Scientist: The target is a response regulator transcription factor from Kineococcus, possibly just one domain: MSEGPRPTTTHDAAQVWTALLADVADGERRVVLETGDGRRVVLVSEAELDRLELAARTRSTVDVELTPREREILSRVASGCSGVAVAAQLGVATNTVAQHLVAIRRKLGVRSSAEAVVAARAAGLISPTAAPGPPAT

The starting design is an 86-residue minibinder: SSPYEALGEIFRGVAREMAERRGLSPEVRRLVDEFFEAFARGDRERSLEAEQRIFASLTEEEQKEFLEIEHRLDMALLAALAERQQ

A model of the two together, with the target as the first chain:
């Protein structure tokens, strides 16, 4: 009478760790480790971390409210207008437009007006696409 | 590096060039240094705060130049982001 094949008991802990890390790196799973003092550490792949950070940013923009003035300014920027052109079109100082653009970037959690346009379009805060209109002169 | 990071470095370089050309006071030079440090480490709040203070120190002609440079960089970044979505 023969015994069945031995299970993976011939593998050492390093082989188990190598297989587990490969699964985490492939994005197949997250591993939760608990320290001896009860703190928890999560292993995730770098790609999964990037996805989680992007998702968190996107959720933040869904909750963002732009004022009517901020929407108007951002819409003109999205149409290809410079801040100078927007100031002229609205009859306000360039500093006023710059202040609004900073406020928009702060609210959307982005570094640039370009990123603000992308985030605002994705969140439905401004129209998805618009060609620049002719100058009003 | 990613197109986003590359454009961020270009934007930082342009802001530094404007500061060097203007012959700025020690106080404004400190704000420029604060901007570069915050921008490099991804500290959006501090970089935005420094940017607002720097911009307010500019003449109207300098403000227009800043906004035109920013516009060119924004258009380049939008084009790069659109290519990544393909």
């Amino acid at each position: 009478m023969s015994e069945g094949p031995r299970p993976t008991t011939t593998h050492d802990a390093a082989q188990v760790w190598t297989a587990l890390l490969a699964d985490v790196a492939d994005g197949e799973r997250r591993v939760v480790l608990e320290t001896g003092d009860g703190r928890r550490v999560v292993l995730v792949s770098e790609a999964e971390l990037d996805r989680l950070e992007l998702a968190a940013r996107t959720r933040s923009t869904v909750d963002v409210e732009l004022t009517p003035r901020e929407r108007e300014i951002l819409s003109r920027v999205a149409s290809g207008c410079s801040g100078v052109a927007v100031a002229a079109q609205l009859g306000v100082a360039t500093n006023t437009v710059a202040q609004h653009l900073v406020a928009i970037r702060r609210k959307l959690g982005v570094r640039s007006s370009a990123e603000a346009v992308v985030a605002a379009r994705a969140a439905g805060l401004i129209s998805p696409t618009a060609a620049p209109g002719p100058p009003a002169t | 590096s990613s197109p986003y990071e590359a454009l961020g470095e270009i934007f930082r370089g342009v802001a530094r060039e404007m500061a060097e050309r203007r012959g700025l006071s020690p106080e404004v030079r400190r704000l420029v240094d604060e901007f570069f440090e915050a921008f490099a480490r991804g500290d959006r709040e501090r970089s935005l705060e420094a940017e607002q203070r720097i911009f307010a120190s500019l003449t109207e002609e300098e403000q227009k130049e800043f906004l035109e440079i920013e516009h060119r960089l924004d258009m380049a970044l939008l084009a790069a982001l659109a290519e990544r979505q393909q």

Where does it sit?

Colleague: Mainly, binder helices 3 and 4 cover target residues G80 to V117, including a largely nonpolar patch around V84, A98 and V102 and the arginines R105, R106 and R111. All structures and binding effects here are predictions; no binder has been made or tested.

Scientist: The first round mutates the binder with F55Y/L81F/A82L. F55 rests on target T94, N95 and A98, L81 grazes V118, and A82 has no steady contact. Is this a better binder?

Colleague: Yes, far better by prediction, and it becomes the incumbent. Y55 keeps A98, F81 lies against target A114 and E115, and L82 stays clear. The larger ring at 81 may cover more surface, but no mutation is isolated.

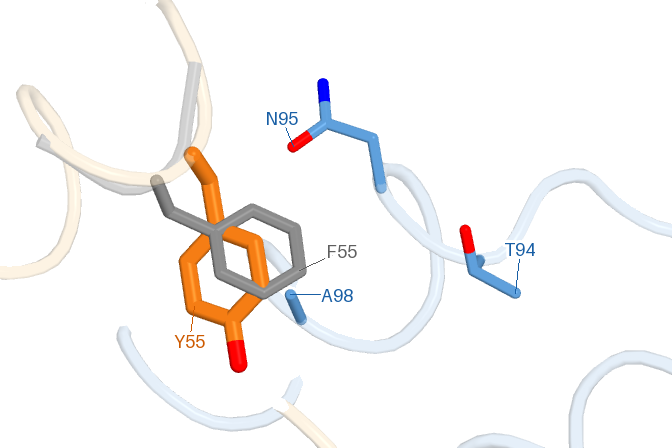
F55Y near target T94, N95 and A98, with the old side chain gray, the new one orange and target residues blue. Only one of the repeated predictions is pictured each time, with dashes for its possible hydrogen bonds; only those that persist from model to model count as bonds in the text.

Scientist: Binder L67 touches target G83, V84 and A98. Any penalty from L67F?

Colleague: None predicted, and no bonus, so the incumbent stays. The ring also reaches target T94, V97 and L101, but extra contact alone seems insufficient.

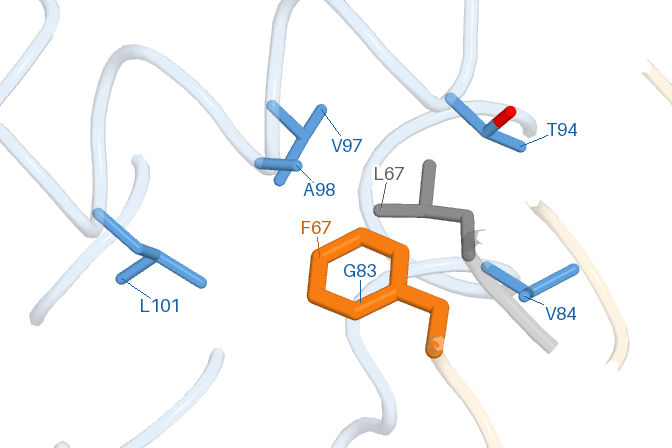
L67F among target G83, V84, T94, V97, A98 and L101.

Scientist: Will L67F/E70D/R84H bind worse? Besides L67's contacts, E70 brushes target R105; binder R84 has no steady partner.

Colleague: Yes, it's predicted to be worse. F67 packs as it does alone, D70 and H84 make no steady contact, and binder E68 loses its hydrogen bond to target S82. Since L67F alone is neutral, the added mutations probably bear the cost.

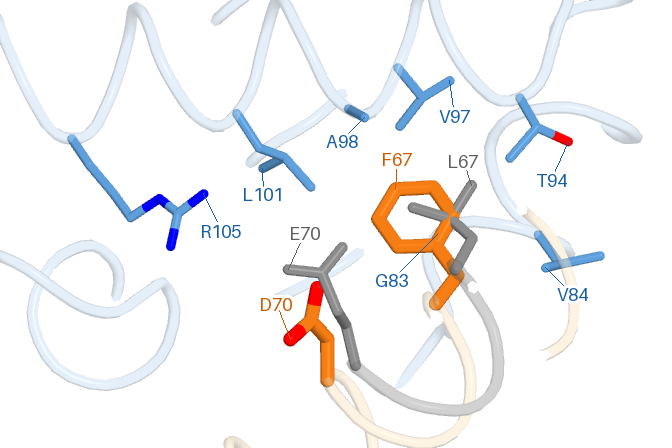
L67F and E70D, with target residues including V84, A98 and R105.

Scientist: E45 forms a salt bridge with target R106, L48 meets V102, R105 and R106, and L77 touches A114. Would E45D/L48F/L77I bind any differently?

Colleague: Essentially no differently, as modelled, so it isn't kept. D45 retains the bridge and F48 adds target R111, while I77 leaves A114 and binder Y4 leaves R111 and E115. Gains and losses may cancel.

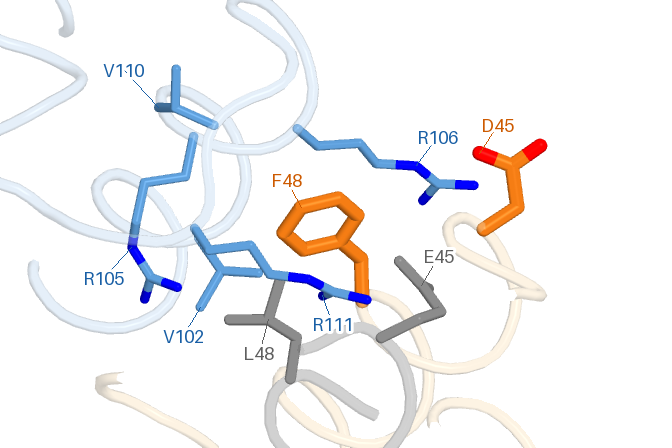
L48F and E45D beside target V102, R105, R106 and R111.

Scientist: Back to L67, on target G83, V84 and A98. Which way does L67M shift affinity?

Colleague: Upward, by prediction, giving a new incumbent. M67 keeps those neighbors and adds target T94 and V97. Flexible methionine presumably fits this patch more comfortably than a rigid ring.

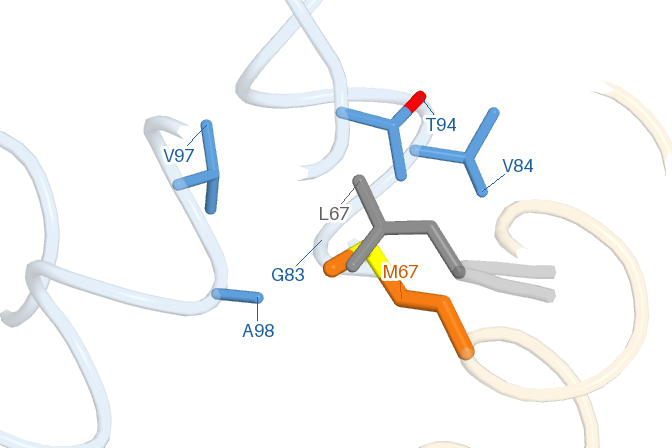
L67M among target G83, V84, T94, V97 and A98.

Scientist: Is F35Y/F39L/Y55F an improvement? F35 has no steady contact, F39 touches target R111 and S112 with a backbone hydrogen bond to R111, and Y55 rests on A98.

Colleague: No, it's a far poorer binder in the prediction. Y35 stays clear, F55 touches target N95 and A98, and L39 loses its contacts. The ring at 39 may support that target loop, though the other mutations could contribute.

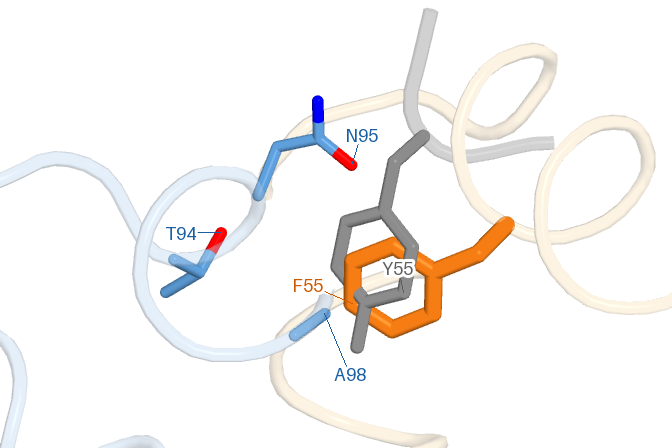
Y55F near target T94, N95 and A98.

Scientist: E68 hydrogen-bonds to target S82 and touches V84, and binder R84 now pairs with target D50. Does E68D/R84Q carry a penalty?

Colleague: Neither penalty nor bonus is expected, and the incumbent stands. The shorter D68 loses its contacts and Q84 only skims target R51, so both original interactions look dispensable.

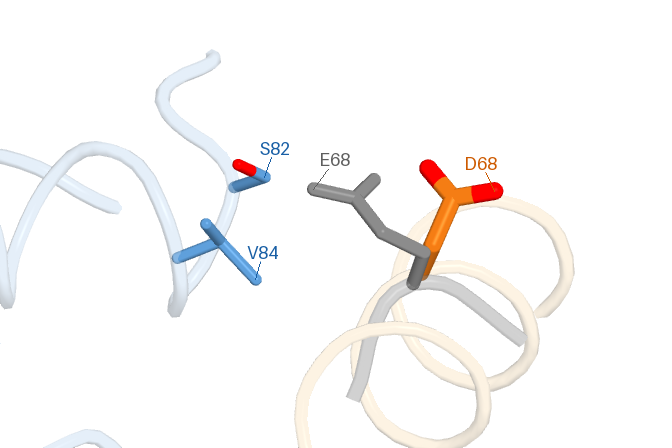
E68D near target S82 and V84.

Scientist: F39 holds target R111 and S112, and L77 touches A114. Will F39M/L77H bind worse?

Colleague: Yes, much worse, as computed. M39 touches R111 without the backbone bond, H77 only brushes target E115, and binder R44 leaves V110 and R111. The grip on that loop seems to loosen, though either mutation could be responsible.

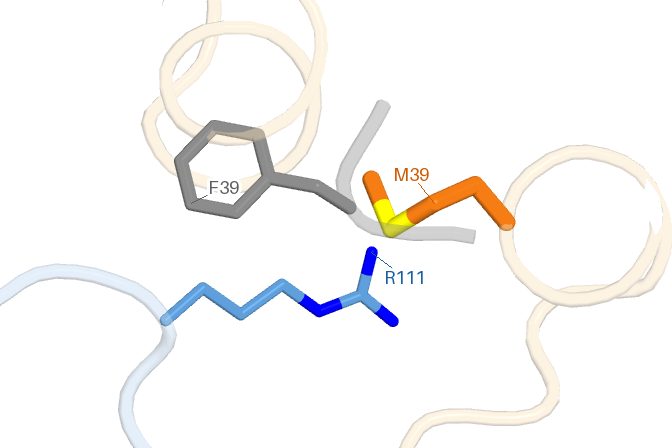
F39M near target R111, with the old binder laid onto the new pose.

Scientist: S2 has no steady contact, and L48 lies on target V102, R105 and R106. Would S2D/L48F change binding?

Colleague: Yes, it's predicted to bind more strongly and becomes the incumbent. F48 keeps those neighbors, D2 grazes target R111, and binder Y4 gains a hydrogen bond to S112. A ring suits flat arginine groups, and aspartate complements their charge, but the credit can't be divided.

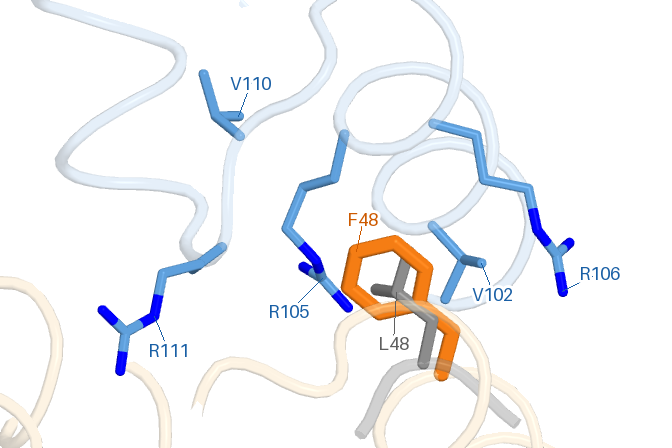
L48F beside target V102, R105 and R106.

Scientist: Y4 touches target R111 and hydrogen-bonds to S112 and E115, A40's backbone bonds to R111, and F48 covers V102, R105 and R106. Where does Y4K/A40K/F48D send affinity?

Colleague: Sharply downward, by prediction, and the pose shifts. K4 barely reaches E115, K40 loses contact, and D48 keeps only V102. Losing the rings and adding positive charge near R111 could both hurt.

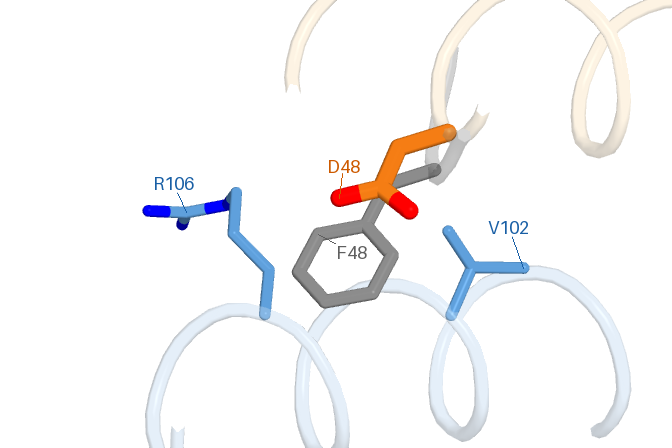
F48D near target V102 and R106, with the old binder laid onto the new pose.

Scientist: E51 forms a salt bridge with target R105, and K64 leans on V84. Is E51Y/K64E the better binder?

Colleague: No, it's predicted to be far poorer, with no reliable placement to read contacts from. Removing R105's acidic partner is a plausible cause, but K64E may matter too.

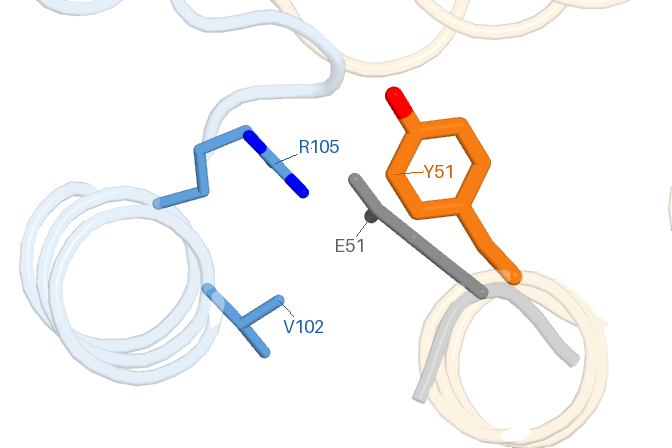
E51Y near target V102 and R105, with the variant laid onto the earlier design's pose.

Scientist: A40 bonds to target R111 through its backbone. Any penalty from A40Q?

Colleague: Yes, a large predicted one. Q40 makes no steady contact, the binder shifts, and its Y4 loses the hydrogen bonds to target S112 and E115. The close backbone approach probably needs a small side chain.

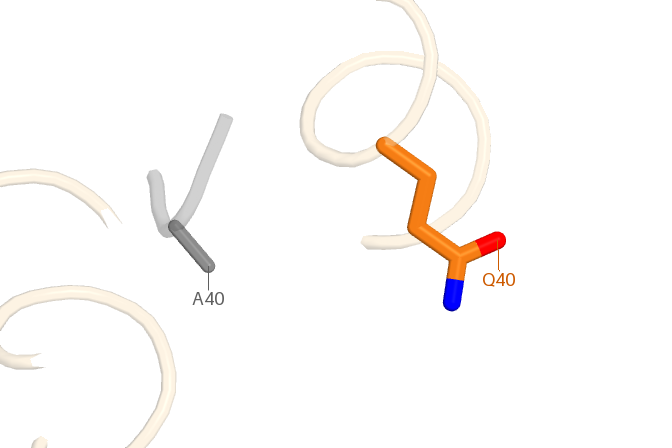
A40Q, with the old binder laid onto the new pose and no target residue near enough to draw.

Scientist: D2 grazes target R111, F39's backbone bonds to it, and L77 touches A114. Will D2I/F39L/L77D bind worse?

Colleague: Yes, worse in the prediction, with a shifted pose. I2 skims target L49, L39 loses the bond, and D77 sits near target E115. Repulsion between those acids may compound the loss at 39.

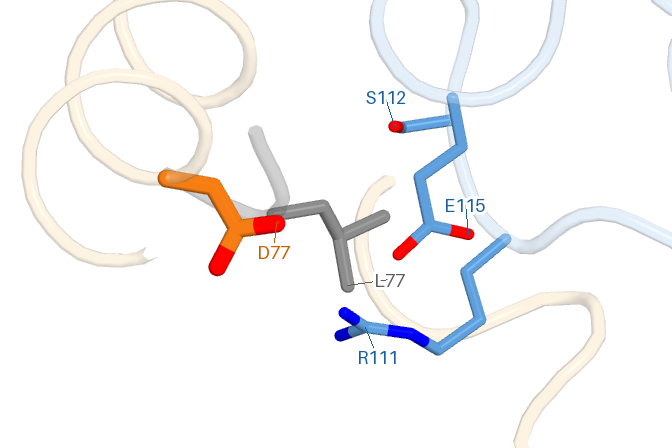
L77D near target R111, S112 and E115, with the old binder laid onto the new pose.

Scientist: Would E68N make a difference, given E68's hydrogen bond to target S82 and contact with V84?

Colleague: Essentially none is predicted, so E68 stays. N68 only brushes them, again suggesting that this bond contributes little.

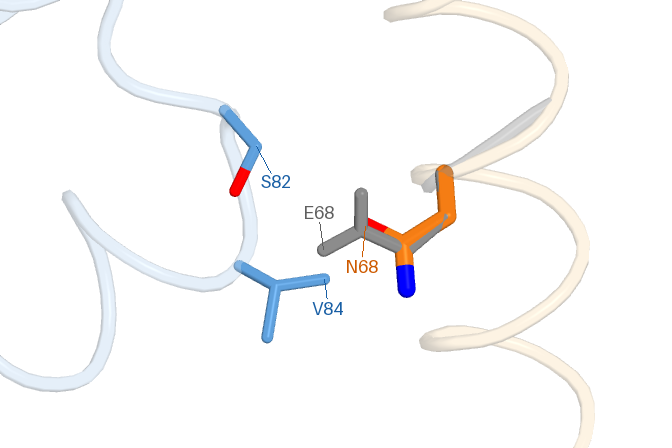
E68N near target S82 and V84, with the old binder laid onto the new pose.

Scientist: E51 pairs with target R105, and F81 lies on A114 and E115. Which way does E51K/F81Y move affinity?

Colleague: Steeply down, as modelled, and no dependable pose emerges. Lysine could repel R105, which fits the earlier drop when E51 is replaced, but F81Y isn't cleared.

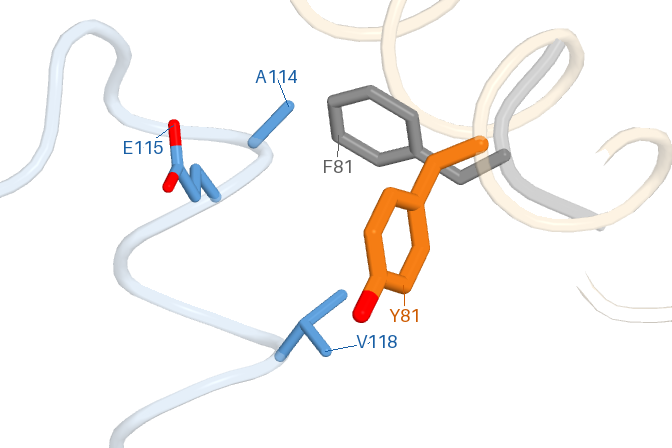
F81Y near target A114, E115 and V118, with the variant laid onto the earlier design's pose.

Scientist: E45 rests against target R106 in a salt bridge. Does E45Q beat the incumbent?

Colleague: No, they're predicted to be on par, so E45 remains. Q45 has no steady contact, suggesting the bridge is optional.

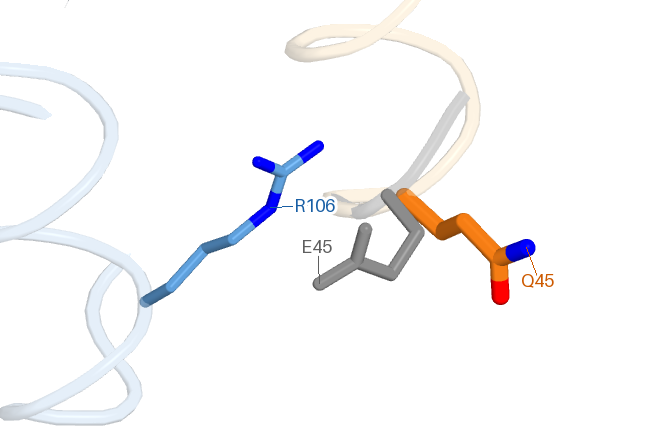
E45Q near target R106.

Scientist: G8 has no steady contact, and F48 covers target V102, R105 and R106. Any penalty from G8A/F48N?

Colleague: None computed, and no bonus, so it isn't adopted. A8 stays clear, while N48 touches V102 and hydrogen-bonds to R105, perhaps compensating for the ring.

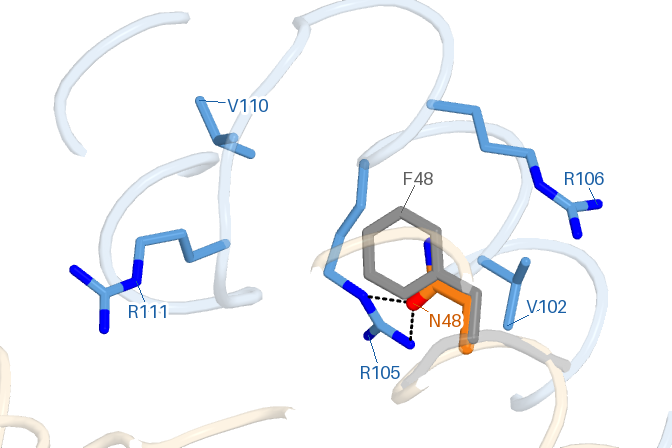
F48N beside target V102, R105 and R106.

Scientist: Which design is best overall?

Colleague: The one carrying S2D/L48F/F55Y/L67M/L81F/A82L, with a confidently modelled interface and far better predicted binding than the start: SDPYEALGEIFRGVAREMAERRGLSPEVRRLVDEFFEAFARGDRERSFEAEQRIYASLTEEEQKEFMEIEHRLDMALLAAFLERQQ

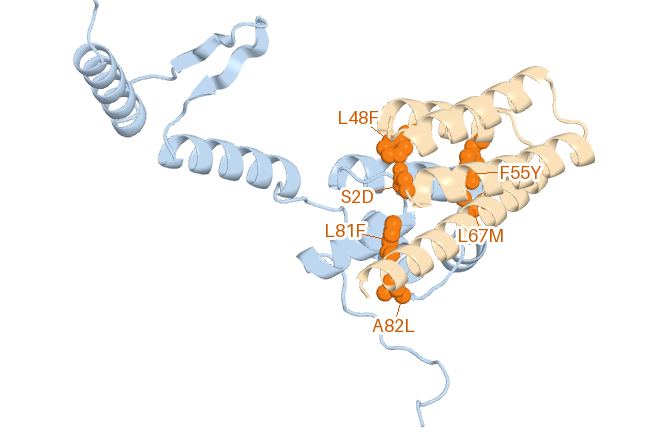
The final complex, with the target pale blue, the binder pale orange and side chains that differ from the start as orange spheres.

Scientist: So what does this target want from a binder?

Colleague: The predictions favor flexible, nonpolar methionine at binder 67, against target V84, V97 and A98, and small alanine at 40, whose backbone meets R111. Single mutations support both.

Less certainly, since the mutations come in groups, they favor an acid at 51 facing target R105, aromatic Y4 and F39 beside the R111 loop, Y55 on A98, and nonpolar L77 and F81 over A114. Position 48 accepts phenylalanine or asparagine, and the polar contacts at 45 and 68 look expendable.

They argue against enlarging 40, giving up the ring at 39, removing the negative charge at 51, or placing an acid at 77 near target E115.